Biochemist: The target is a bacterial ABC-type transporter for polar amino acids, with this sequence: MTTPMISAQNVHKSFGQFEVLKGIDLEVQPGEVACLLGPSGSGKSTFLRCVNHLDKATAGRLYVDGELIGYREKNGILYEISEKQAAQQRSDIGMVFQSFNLFPHRTVVENIIEAPMQVKKVPEDKARKRAMELLDEVGLAAKADNYPVQLSGGQQQRVAIARAVAMDPKLMLFDEPTSALDPELVGEVLRVMKDLAAQGMTMLVVTHEMGFAREVADKIFFMDGGVVLESGTPVEVLDNPQQPRTKEFLSSLL

The starting binder is a nanobody: EVQLLESGGGEVQPGGSLRLSCAASGFTVSDNSMSWYRQAPGKQREWVSTILPFGLIKYAESVKGRFTISRDNAKNTLYLQMSSLRAEDTAVYYCAKFETRGGYRIPFNPDNYWGQGTLVTVKP

Computed backbone of the complex, before any changes:
């Protein structure tokens, strides 16, 4: 029996009186690429942030590689872990945001080496060598000494991917990584994501890029109203949707 | 000592079939992420297919339905069964072993292992 890379068991999330996640159940196996689809407000990004414990789940259990995220269990009761412990859990999970989140006062290479040096205590010369290899893989070796303001949005996002990969994560989370980009810049970011998927990276992706989902995803989870309504392969969900809300959503994208 | 030895390449007519083999030593094929890549003259190396330790199989869109990756644990050998071959499939095919951490592959790791390749030529 293989331990799922992500196991969500009845996961809830409320912000005050507003419940965004209303019982999420899903699994992602090691090496799988899973895409979360659904309308705005369905809870996709909130769920992604709960996986990385950036939003604290309010009920249920969420595991990454068999480790309970954000909590420890004692006698059936869940206790929140310390921020230091949460940061350690996050060090094995890469996350790429819609808004890039690069440090504007640091160069491209400095953005990539920061976490390996500070968290994993990698010596600077080794961290820089690895960063240059990653920049070459994403096509930005010539931009190593540039600052984020000197880059297009597509270039900034490829740097953000390289930064996340530099930590050698077991799981990559992508939160609408192309939705803020001009259309001509989307393809280069998707190409890097496809390369990661081909190499066997476990990925959970919130995206509206149906071409990417169809080509690369092993599983689709359709979310609406804070729950997973339908899941399966791209053929099962995209070509043969069974739920009326899924059919409605997909027809509106045509 | 990790070694990967590809064989089975050759010339075929369009629509033909070939089976490539990658005999491995120094590690267990079923415990690792194993891939096929190909490189046509003057082009960048292109991913073809991957089989992960837990049996998950992935294919590039250009080969889905025509190629089948498999492994034989008793012979410690990776295979690529190619059918419905086209001129565009002409390339040197490489077997690759990728380093893993906790059952998953370390992405973009320069310390991966590659075979020497086997040439497949599909005649026009």

How does it sit on the target?

Structural biologist: The structures and binding changes here are all predicted, not measured. Numbering runs sequentially along each chain, rather than by an antibody scheme. The binder's CDR2 loop lies against target Pro30, Gly31 and Glu32 and reaches Asp218. Its CDR3 loop meets the target helices carrying Arg130 and Gln199.

Biochemist: The first step changes binder phenylalanine 54 to leucine. Does binding become more favourable?

Structural biologist: It is predicted to be about the same, so the start remains the running best. Either side chain at this CDR2 position rests against target Thr2 and Pro30, suggesting that the contact needs no aromatic ring.

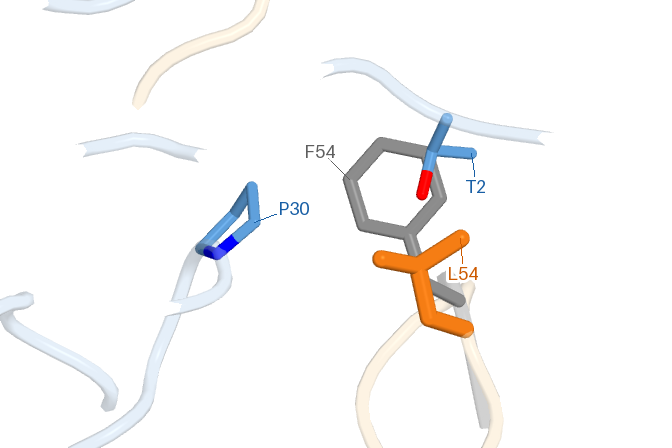
Phenylalanine 54 to leucine beside target Thr2 and Pro30, with the old side chain gray, the new one orange and target residues blue. In every panel, a dashed line is a polar contact in that particular model; the discussion ignores those that don't recur across predictions.

Biochemist: What affinity change is expected from phenylalanine 54 to asparagine with tyrosine 104 to methionine?

Structural biologist: A large predicted increase, making this the running best. Asn54 trades packing for a hydrogen bond to the backbone of target Pro30. In CDR3, Met104 loses the tyrosine's contacts with target Met5, Pro169 and Lys170, while binder Phe108 gains contact with target Val192. A small polar group may suit that exposed backbone, but neither substitution is tested alone.

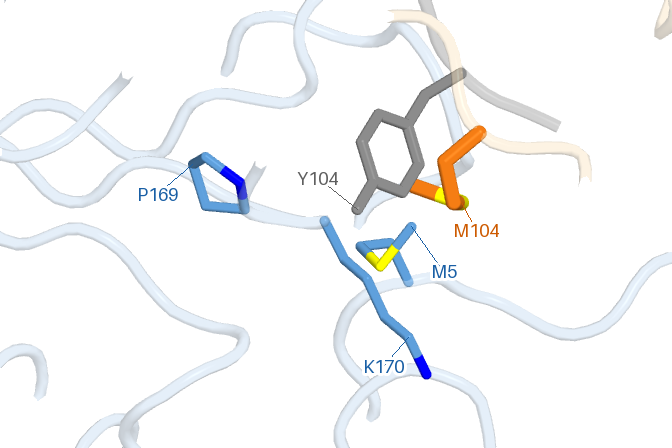
Tyrosine 104 to methionine near target Met5, Pro169 and Lys170, with the old binder laid onto the new pose.

Biochemist: How well does it bind after serine 33 to valine, methionine 104 to tyrosine and asparagine 109 to serine?

Structural biologist: Better, by prediction, and all three carry forward. The restored Tyr104 lies against target Met5 and Lys170 and hydrogen-bonds to Asp65. Val33, in CDR1, grazes target Gln199, which binder Phe98 now also contacts. Position 109 only brushes target Arg130 either way. The credit cannot be divided among them.

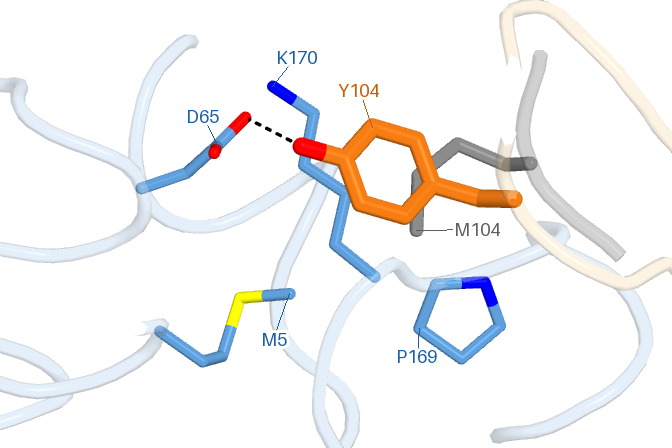
Methionine 104 to tyrosine with target Met5, Asp65, Pro169 and Lys170.

Biochemist: Would phenylalanine 108 to aspartate destabilise the complex?

Structural biologist: Yes, severely, in the model. This CDR3 phenylalanine nestles among target Leu134, Glu137, Val192, Asp195, Leu196 and Gln199, its backbone hydrogen-bonding to Arg130 and Gln199. Aspartate loses those contacts and brings negative charge near target Glu133, and the pose shifts. A partly greasy hollow probably suits a small charged group poorly.

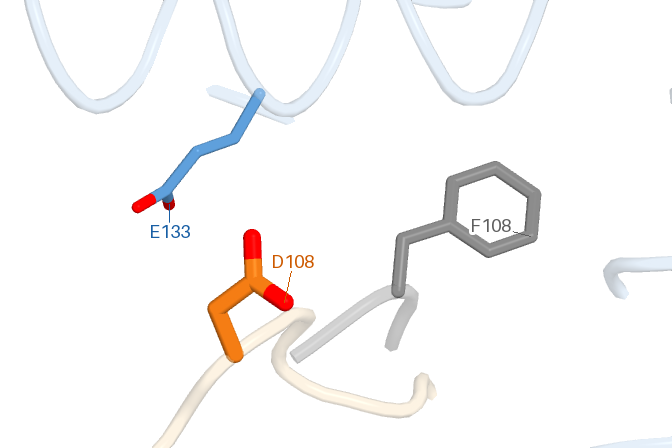
Phenylalanine 108 to aspartate near target Glu133, with the old binder laid onto the new pose.

Biochemist: Does changing leucine 56 to lysine tighten the binder's hold?

Structural biologist: Seemingly not; its predicted grip loosens. Leu56, in CDR2, touches target Gly31, Glu32 and Asp218. Lysine keeps the first two contacts and forms a salt bridge with Asp218. Perhaps that bridge does not repay the cost of stripping water from the charges.

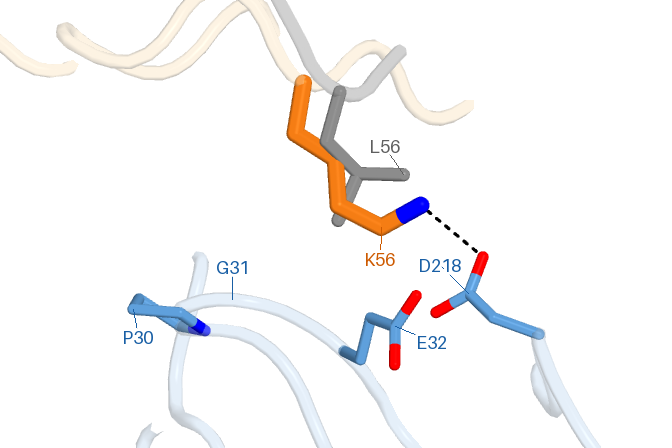
Leucine 56 to lysine beside target Pro30, Gly31, Glu32 and Asp218.

Biochemist: How do phenylalanine 98 to tyrosine and proline 107 to aspartate, both in CDR3, affect the favourability of binding?

Structural biologist: It falls sharply in the prediction. Tyr98 still meets target Gln199. Asp107, however, gives up proline's backbone hydrogen bond to target Arg130 and its fit against Val165, Leu196 and Met201. It gains a salt bridge to Arg130 but sits near the target's like-charged Asp168. Lost hydrophobic packing is a plausible cause, though it is not isolated.

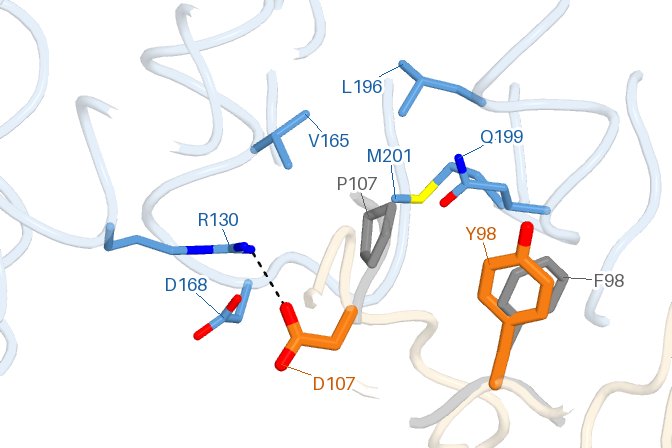
Proline 107 to aspartate and phenylalanine 98 to tyrosine with target Arg130, Val165, Asp168, Leu196, Gln199 and Met201.

Biochemist: What is the expected affinity change for asparagine 112 to serine?

Structural biologist: None to speak of is predicted, and the running best stands. Neither residue at this CDR3 position makes lasting contact with the target.

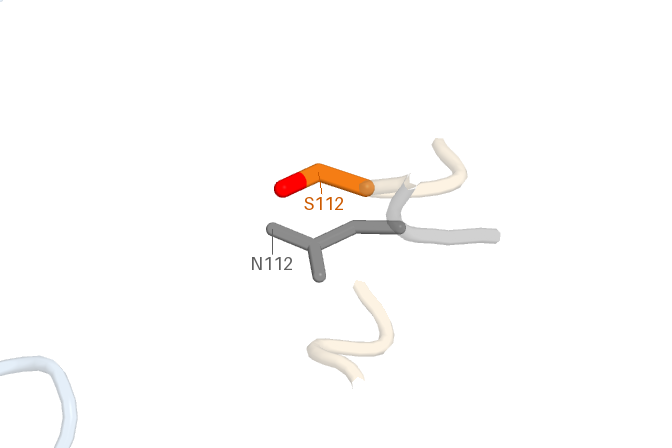
Asparagine 112 to serine, with no target residue close enough to draw.

Biochemist: How well does it bind with leucine 56 to lysine plus arginine 101 to aspartate?

Structural biologist: Far less well, as modelled. Lys56 again pairs with target Asp218. In CDR3, Arg101 touches target Asp168 and hydrogen-bonds to its backbone, despite the target's positive Lys120 nearby, whereas Asp101 has no stable contact. Binder Phe98 also leaves target Gln199. Since Lys56 alone costs less, the substitution at 101 probably adds to the damage.

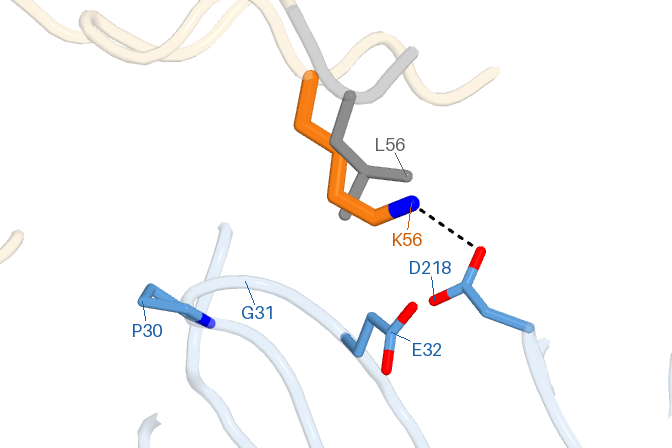
Leucine 56 to lysine with target Pro30, Gly31, Glu32 and Asp218.

Biochemist: Would asparagine 54 to phenylalanine, phenylalanine 98 to histidine and proline 110 to glutamine destabilise the complex?

Structural biologist: Yes, a large loss of stability is predicted. Phe54 returns to packing against target Thr2 and Pro30 without the hydrogen bond, and His98 loses target Gln199. Binder Arg105 also drops its bond to that residue's backbone. Gln110, in CDR3, keeps contact with target Glu133 and adds a hydrogen bond to Glu137, apparently too little to compensate.

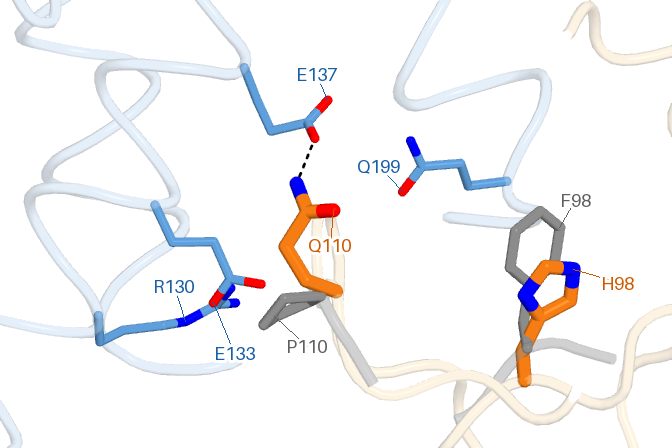
Proline 110 to glutamine and phenylalanine 98 to histidine with target Arg130, Glu133, Glu137 and Gln199.

Biochemist: Does it hold tighter with asparagine 54 to methionine, lysine 58 to threonine and arginine 105 to asparagine?

Structural biologist: No, the computed grip is far looser. The old residues hydrogen-bond to the target backbone at Pro30, Gly31 and Gln199 respectively, and Lys58 forms a salt bridge with target Asp218. The variant sits differently, with Met54 against target Phe97 and Thr58 against target Phe103 and Glu114. Together, the lost contacts may help set the binder's position.

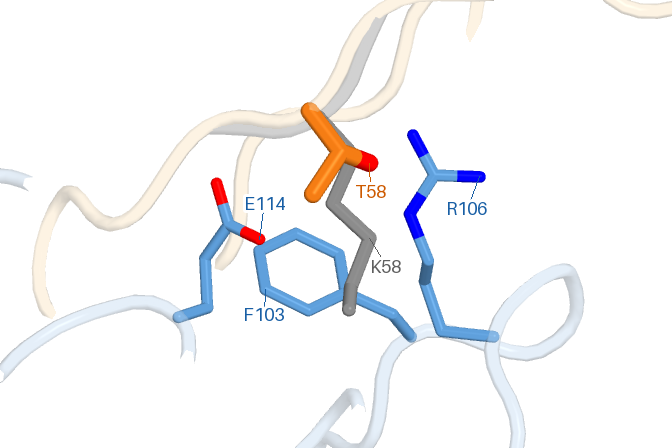
Lysine 58 to threonine near target Phe103, Arg106 and Glu114, with the old binder laid onto the new pose.

Biochemist: How favourable is binding after leucine 52 to threonine, arginine 101 to serine and phenylalanine 108 to leucine?

Structural biologist: Much less so, by prediction. In the running best, Leu52 of CDR2 covers target Gly31 and Gly200, Arg101 holds target Asp168, and Phe108 fills its hollow. The variant cannot be placed reliably, so its contacts offer no explanation.

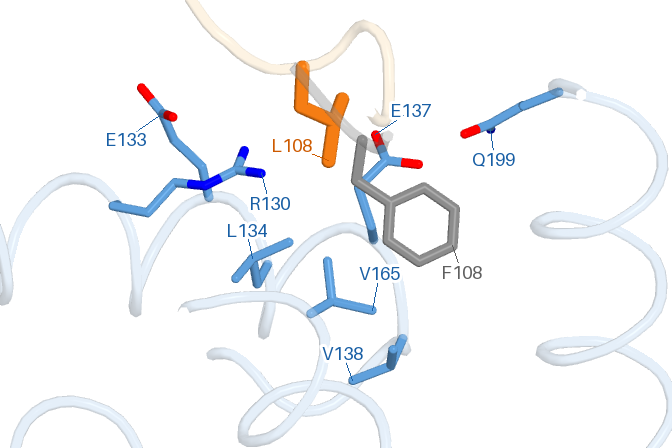
Phenylalanine 108 to leucine with target Arg130, Glu133, Leu134, Glu137, Val138, Val165 and Gln199.

Biochemist: What affinity change do you expect from lysine 58 to arginine with phenylalanine 108 to valine?

Structural biologist: A large predicted decrease. Arginine keeps the charge that pairs with target Asp218, and valine is still hydrophobic, so size and shape may matter at one or both sites. That is tentative, because the pose is again uncertain.

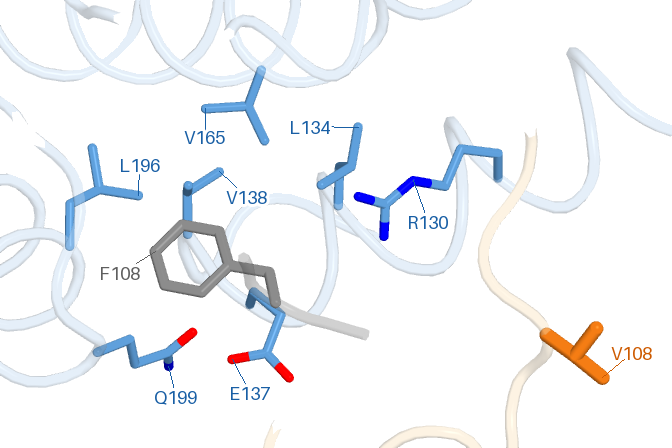
Phenylalanine 108 to valine near target Arg130, Leu134, Glu137, Leu196 and Gln199, with the variant laid onto the earlier design's pose.

Biochemist: How well does it bind after asparagine 54 to threonine and arginine 105 to glutamate?

Structural biologist: It is expected to bind far less well. Both replaced residues hydrogen-bond to the target backbone, at Pro30 and Gln199, and glutamate reverses the charge at 105. No trustworthy pose emerges, and either substitution could be responsible.

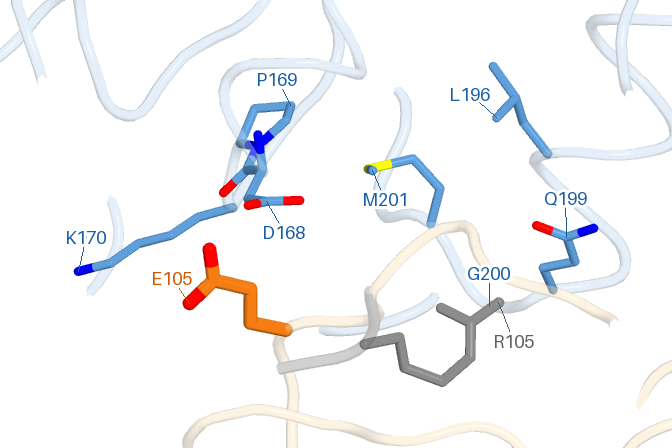
Arginine 105 to glutamate near target Asp168, Lys170, Gln199, Gly200 and Met201.

Biochemist: Would arginine 105 to leucine destabilise the complex?

Structural biologist: No, the complex is predicted to be far more stable, and this becomes the running best. Arginine touches target Gln199 and Gly200. Leucine gives up the hydrogen bond to the Gln199 backbone and settles against Gln199 and Met201. A compact nonpolar side chain probably suits this methionine-lined spot better than a long charged one.

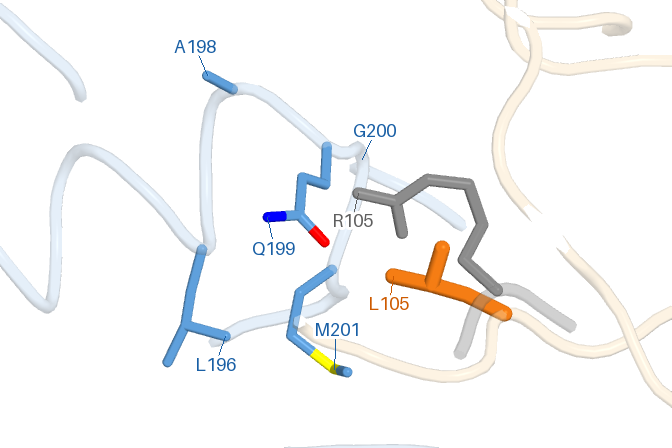
Arginine 105 to leucine with target Leu196, Ala198, Gln199, Gly200 and Met201.

Biochemist: Which design is best overall?

Structural biologist: That one, predicted to bind far better than the start and with a confidently modelled interface. It carries serine 33 to valine, phenylalanine 54 to asparagine, arginine 105 to leucine and asparagine 109 to serine: EVQLLESGGGEVQPGGSLRLSCAASGFTVSDNVMSWYRQAPGKQREWVSTILPNGLIKYAESVKGRFTISRDNAKNTLYLQMSSLRAEDTAVYYCAKFETRGGYLIPFSPDNYWGQGTLVTVKP

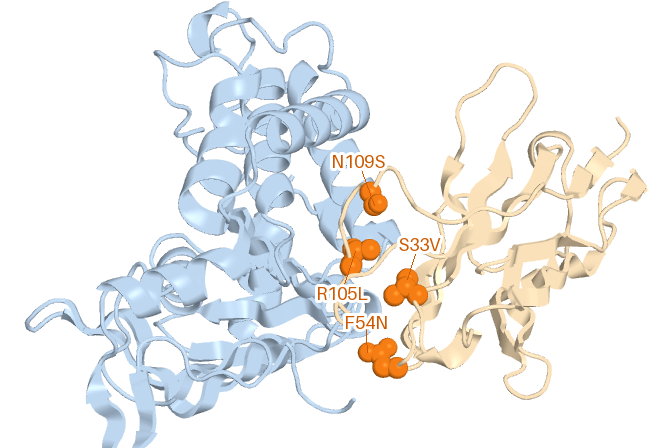
The whole final complex, with the target pale blue, the binder pale orange and side chains that differ from the start as orange spheres.

Biochemist: So what does this target want from a binder?

Structural biologist: The predictions favour a hydrophobic CDR3 core of Leu105, Pro107 and the large ring of Phe108, set against target Leu134, Val165, Leu196, Gln199 and Met201. Around it they favour polar anchors: Asn54 to the backbone of target Pro30, Lys58 to target Gly31 and Asp218, Arg101 to target Asp168, and Tyr104 to target Asp65. Support for those anchors comes from combined substitutions, so it is less direct.

They favour leucine over lysine at binder position 56, and disfavour variants with a smaller residue at 108 or an acidic one at 101, 105, 107 or 108. Where this target offers nonpolar packing, trading it for a salt bridge is not predicted to pay.